Engineer: The target is the anti-anti-sigma regulatory factor from Sphingomonas.

Target sequence: MTAEDLRTRLVFAADFEGATEIDASGVESVGQAVLQLLVAANREARQSGQPFSIHNPSPAFVHRVVASRLADEIGLEIEKDDLQ

Starting minibinder: SELDRLERILALIEEFLRAARRLKGRGDRGKARRFIRFLIRFAEDRRIGPREVEVLKRYYREADRYSARDLYEAMISFLRSLRSIIRDRIREAL

In silico complex, binder last:
């Protein structure tokens, strides 16, 4: 997943689908630019009342989000086992 | 890789095609015009189909002269042309 393609997908979902659903199951690595886009998109969705969800997060995705302390900022529910 | 990039672009084009077909009977002219602007930016950012982009820009400028359905048909035609361009580039990369 590149930041450019994610930005395109996020704009499209917000403007033309009215909801954003991100499948993170195949993510092998997550860059800071991608994390910042997800934070911004979640914030905008909350402000506009649109659904925003991240589905099936891979272990790599979860580890990166936890390490960056961004789970609440992107709407990701973290299980207690992921914190140990 | 360039092949990976082209395949990601192709996947986006297919997604936009599905949405344009879905909205053709349901959208208003305002949403259609915004969708056209989005597609123009998408193609220009990736330098795909400059001639096709100029055609779509004409629809954008003159959108009030067309029904929403006609605007979505122009978008579908545009996306099919871009899909063909990308498929050709993928074939050349193999």
């Amino acid at each position: 997943m590149t930041a450019e393609d994610l930005r395109t997908r996020l704009v499209f979902a917000a403007d033309f689908e009215g909801a954003t659903e991100i499948d993170a199951s195949g993510v092998e690595s997550v860059g800071q630019a991608v994390l910042q886009l997800l934070v911004a998109a979640n914030r905008e969705a909350r402000q506009s009342g649109q659904p925003f969800s991240i589905h099936n997060p891979s272990p790599a995705f979860v580890h990166r989000v936890v390490a960056s302390r961004l789970a609440d900022e992107i709407g990701l529910e973290i299980e207690k086992d992921d914190l140990q | 890789s360039e092949l990976d990039r082209l395949e990601r672009i192709l996947a986006l084009i297919e997604e936009f095609l599905r949405a344009a077909r879905r909205l053709k009977g349901r959208g208003d002219r305002g949403k259609a015009r915004r969708f056209i602007r989005f597609l123009i930016r998408f193609a220009e950012d990736r330098r795909i189909g400059p001639r096709e982009v100029e055609v779509l820009k004409r629809y954008y400028r003159e959108a009030d002269r067309y029904s929403a359905r006609d605007l979505y048909e122009a978008m579908i035609s545009f996306l099919r042309s871009l899909r063909s361009i990308i498929r050709d580039r993928i074939r050349e990369a193999l």

Every structure and outcome here is a prediction, with no measurement behind it.

What do R5T and L23V, both in the binder's first helix, do together?

Analyst: They give a predicted loss, so the starting design remains the current lead. R5 has no stable contact, and L23 only grazes target F16. The mutant cannot be placed reliably on the target, and such sparse contacts do not explain why.

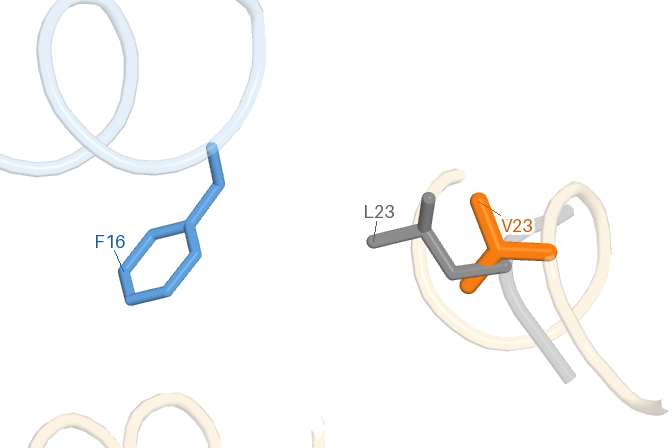
L23V beside target F16, with the old side chain gray, the new one orange and the target blue. Here and below, any dashes link polar atoms that lie close in one sampled model; the text follows the consensus of the predictions, so the two can differ.

Engineer: What about R46K in helix 2?

Analyst: The prediction is essentially unchanged, and R46 stays. Arginine forms a salt bridge with target D5 and a hydrogen bond to target T8. Lysine keeps only the bridge, suggesting that the positive charge matters more.

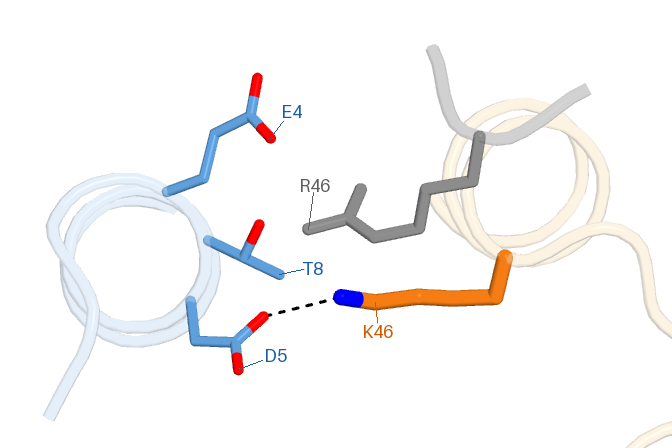
R46K with target E4, D5 and T8.

Engineer: And K31N, in the same helix?

Analyst: It comes out level and is not kept. K31 rests against target F16, while asparagine hardly reaches it, so this contact seems dispensable.

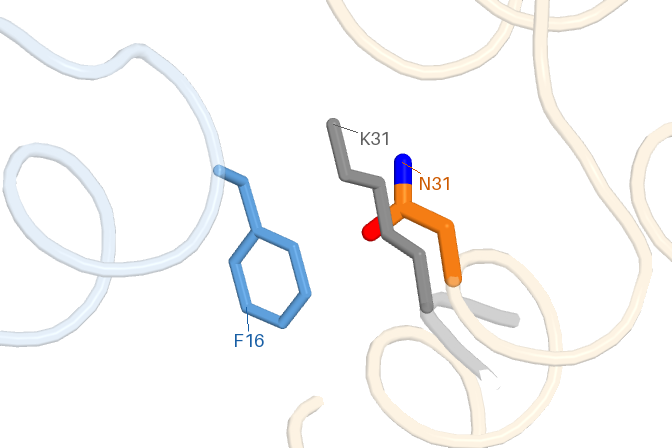
K31N beside target F16.

Engineer: How does F16L in the binder's first helix fare?

Analyst: It is a predicted loss. Binder F16 packs against target F12, and with leucine no dependable binding arrangement emerges. Leucine is also hydrophobic, so the ring's size or flat face probably matters. Phenylalanine stays.

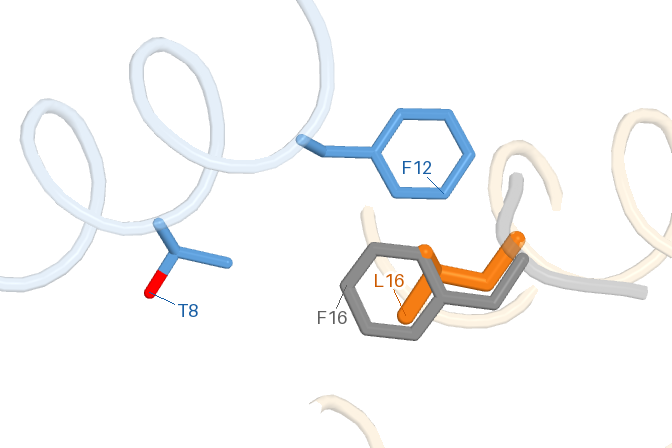
Binder substitution F16L with target T8 and F12.

Engineer: What about D4G in helix 1 with A93L in helix 4?

Analyst: Neither gain nor loss is predicted, and both are left behind. Neither position holds a steady contact before or after, though binder D45 now lies near the similarly charged target E4.

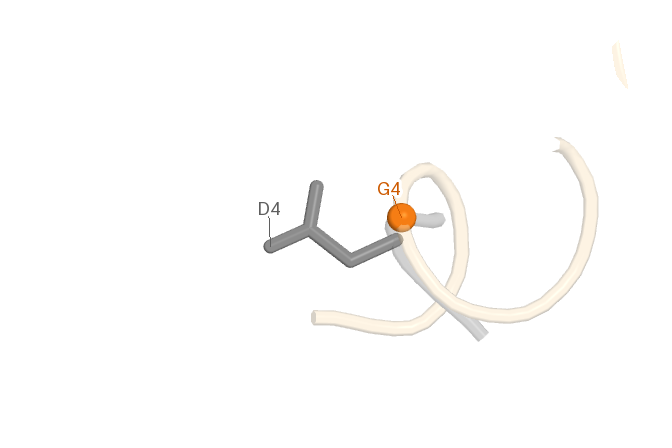
D4G, with no target residue close enough to draw.

Engineer: What does R8N do in helix 1?

Analyst: It brings a predicted gain and becomes the current lead. R8 forms a salt bridge with target D5, which asparagine merely brushes. Binder E15 also loses its packing against target F12, and binder D45 approaches target E4. These contacts do not explain the gain, but the bridge is evidently not essential.

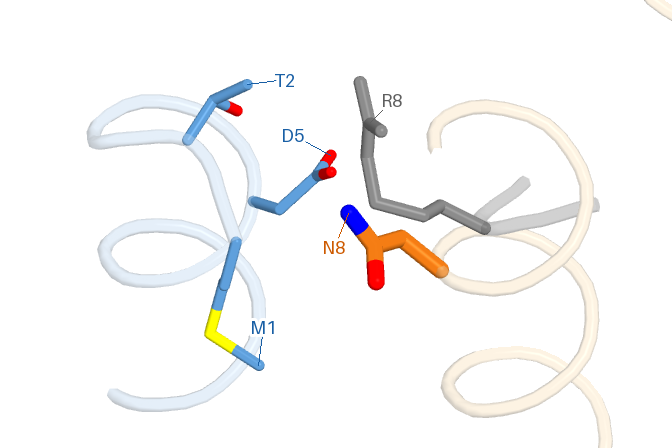
R8N with target M1, T2 and D5.

Engineer: And E73R in helix 4?

Analyst: The prediction hardly moves, so E73 stays. Neither side chain engages the target, which may be why the charge reversal is tolerated.

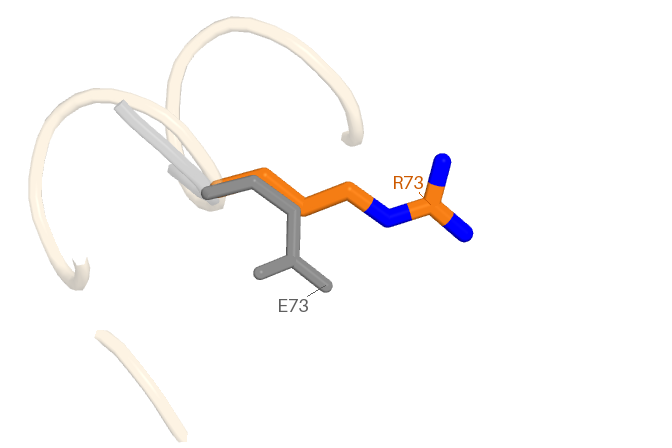
E73R, with no target residue near enough to show.

Engineer: How about L12R in helix 1?

Analyst: This mutant ties with the current lead and is set aside. L12 lies against target D5 and R9. Arginine makes a salt bridge with that aspartate but puts positive charge beside target R9, while binder E15 and R46 lose their own bridges. The effects may cancel.

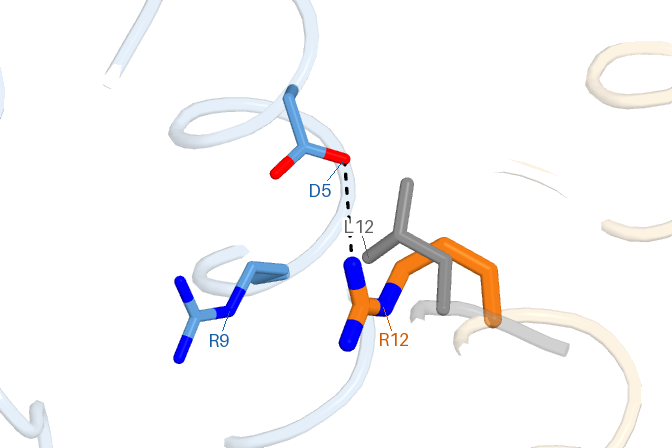
L12R with target D5 and R9.

Engineer: What happens with N8Q plus F38H in helix 2?

Analyst: A large predicted loss rules the pair out. N8 only skims target D5, whereas F38 sits against target T8, V11, F12 and F16. The mutant has no reliable placement. A smaller, more polar histidine plausibly suits that mostly hydrophobic patch poorly, though the two substitutions cannot be separated.

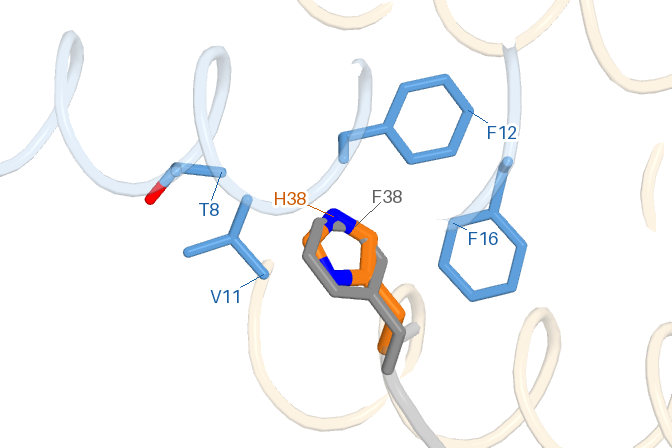
F38H with target T8, V11, F12 and F16.

Engineer: And R46E?

Analyst: The predicted loss is large, and arginine stays. R46 pairs with target D5 and hydrogen-bonds to target T8; with glutamate, the complex cannot be modelled confidently. Since lysine is tolerated here, repulsion from the target's acidic patch is a likely cause.

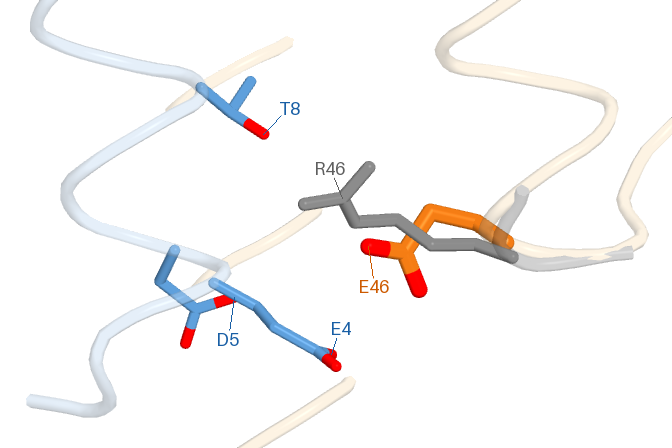
R46E with target E4, D5 and T8.

Engineer: What about K31A together with F38Y?

Analyst: They produce a large predicted loss and are dropped. Both original residues touch target F16, with F38 also covering target T8, V11 and F12, and the mutant finds no convincing fit. Because K31N is tolerated, suspicion falls on tyrosine's hydroxyl, which may be hard to bury, but alanine could contribute.

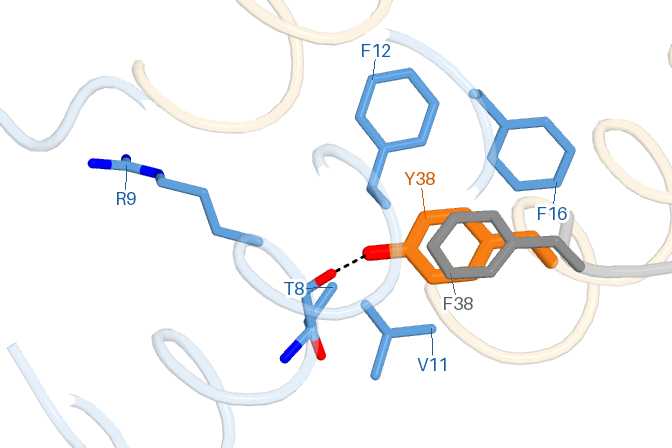
F38Y with target T8, R9, V11, F12 and F16.

Engineer: How does E15R in helix 1 do?

Analyst: A predicted gain makes this mutant the current lead. E15 forms a salt bridge with target R9 but sits near the negative target E17. Arginine reverses that arrangement, bridging to target E17 and packing against target R9, F12 and E17. Binder R22 also gains a hydrogen bond to the backbone of target F16. Together these seem to outweigh the like charge of target R9.

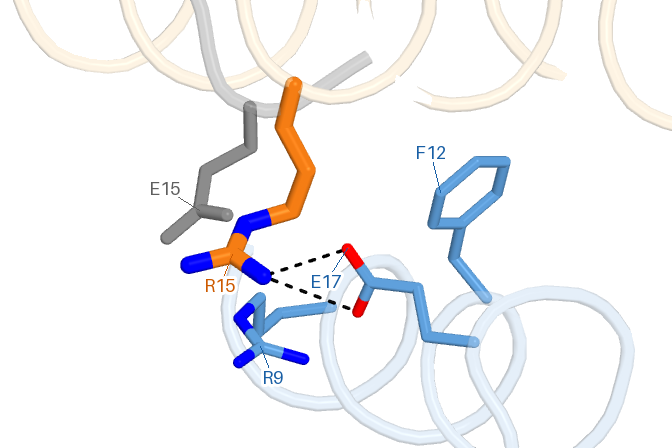
E15R with target R9, F12 and E17.

Engineer: And N8K with R15D?

Analyst: That pair suffers a large predicted loss and is discarded. Lysine, like N8, only grazes target D5. Aspartate gives up the bridge to target E17 and scarcely reaches target R9 and F12. Its short, acidic side chain is the likelier cause, though it is not tested alone.

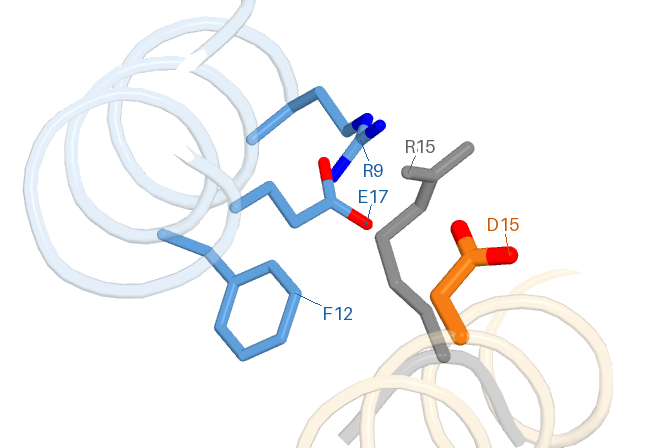
R15D with target R9, F12 and E17.

Engineer: What does F42Y do in helix 2?

Analyst: It leads to a predicted loss, so F42 stays. Phenylalanine packs against target T8, while tyrosine makes only glancing contact. Binder R46 also loses its hydrogen bond to that threonine, and binder R15 its packing against target F12. The added hydroxyl may disturb the surrounding fit.

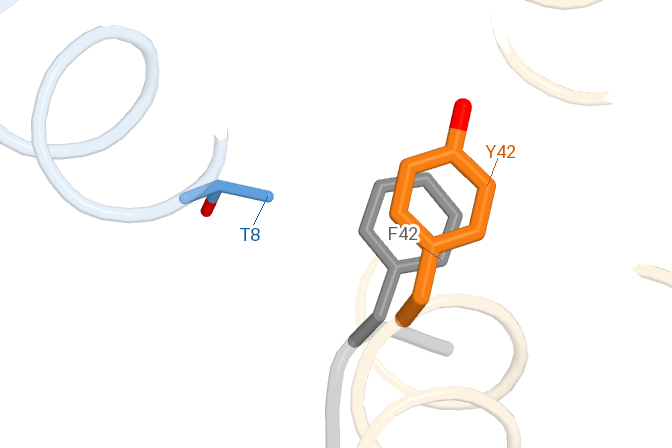
F42Y beside target T8.

Engineer: What about L12H and A19V in helix 1?

Analyst: Together they yield a predicted gain, and both enter the current lead. L12 rests on target R9, whereas histidine hydrogen-bonds to target D5 and packs against target D5 and T8. Valine extends alanine's contact with target F12 to target F16 and E17. Binder N8 now hydrogen-bonds to target D5 and binder L23 meets target F16, although some contacts go, including binder R22's backbone hydrogen bond. Better polar pairing and fuller packing may both help; neither substitution can take sole credit.

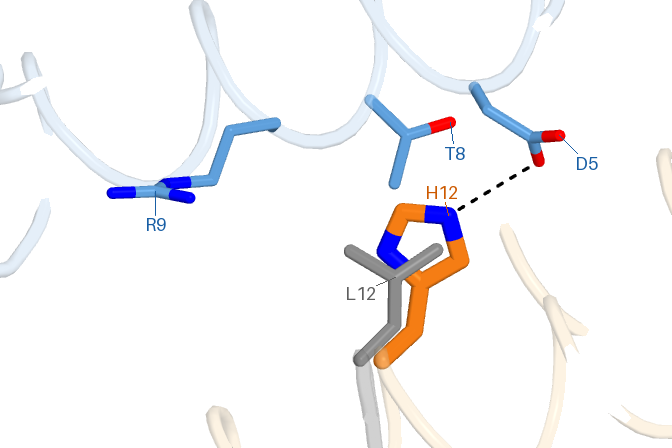
L12H with target D5, T8 and R9.

Engineer: And G25S in helix 1 with D45G in helix 2?

Analyst: The predicted result is a draw, and neither is kept. Position 25 has no stable contact either way, and glycine removes only D45's faint touch on target E4. Binder L23 loses its packing against target F16 without an evident net cost.

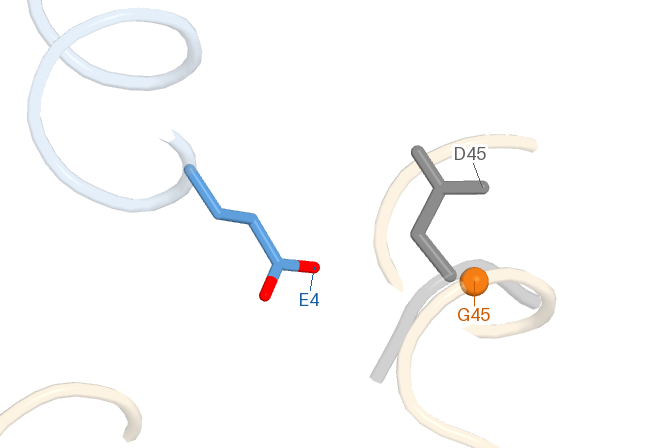
D45G beside target E4.

Engineer: How does R37K in helix 2 fare?

Analyst: No real change is predicted, so R37 stays. The charge is conserved, and neither residue makes a lasting target contact.

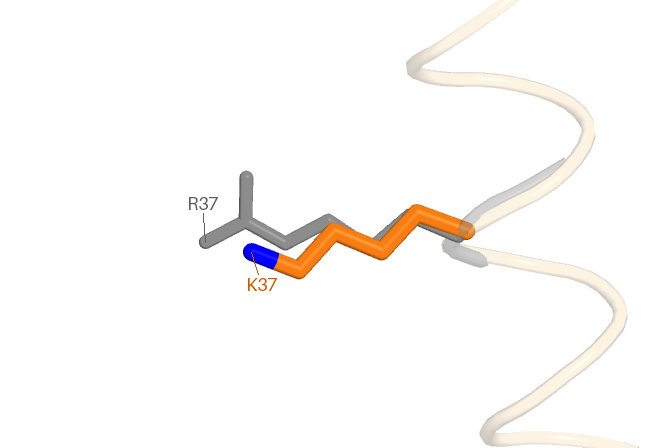
R37K, with no target residue within drawing range.

Engineer: Which design comes out best overall?

Analyst: The one carrying R8N, L12H, E15R and A19V, a large predicted gain over the start, with a confidently modelled interface.

Final sequence: SELDRLENILAHIERFLRVARRLKGRGDRGKARRFIRFLIRFAEDRRIGPREVEVLKRYYREADRYSARDLYEAMISFLRSLRSIIRDRIREAL

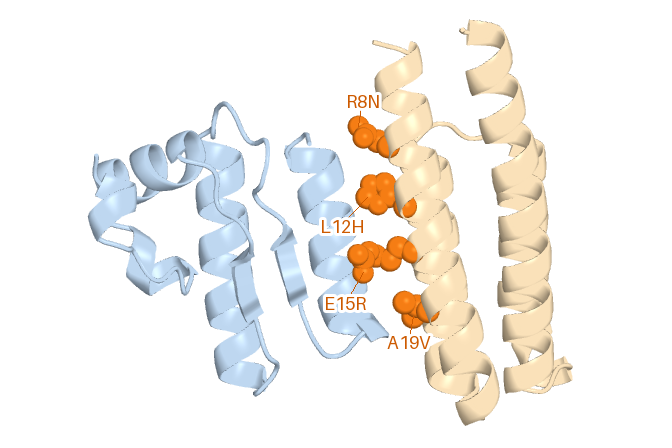
The final complex, with the target pale blue, the binder pale orange and side chains differing from the start as orange spheres.

Engineer: What does this target want from a binder?

Analyst: The predictions favor a hydrophobic cover for target V11, F12 and F16, supplied by binder F16, V19, L23, F35 and F38, with K31 and R34 alongside. Binder F42 covers target T8. Phenylalanine is the safest choice at binder positions 16, 38 and 42: F16L and F42Y each bring predicted losses, as do both paired mutants that replace F38.

Around that core, they favor arginine at binder position 15, reaching target E17, and a positive side chain at 46, where arginine bridges to target E4 and D5. Near target D5, they favor asparagine at binder position 8 and histidine at 12, the latter supported only together with V19. Both end up as hydrogen-bond partners, while arginine at either position offers no advantage despite its salt bridge.

They argue against acidic residues at binder positions 15 and 46, and against shrinking the core rings or making them more polar.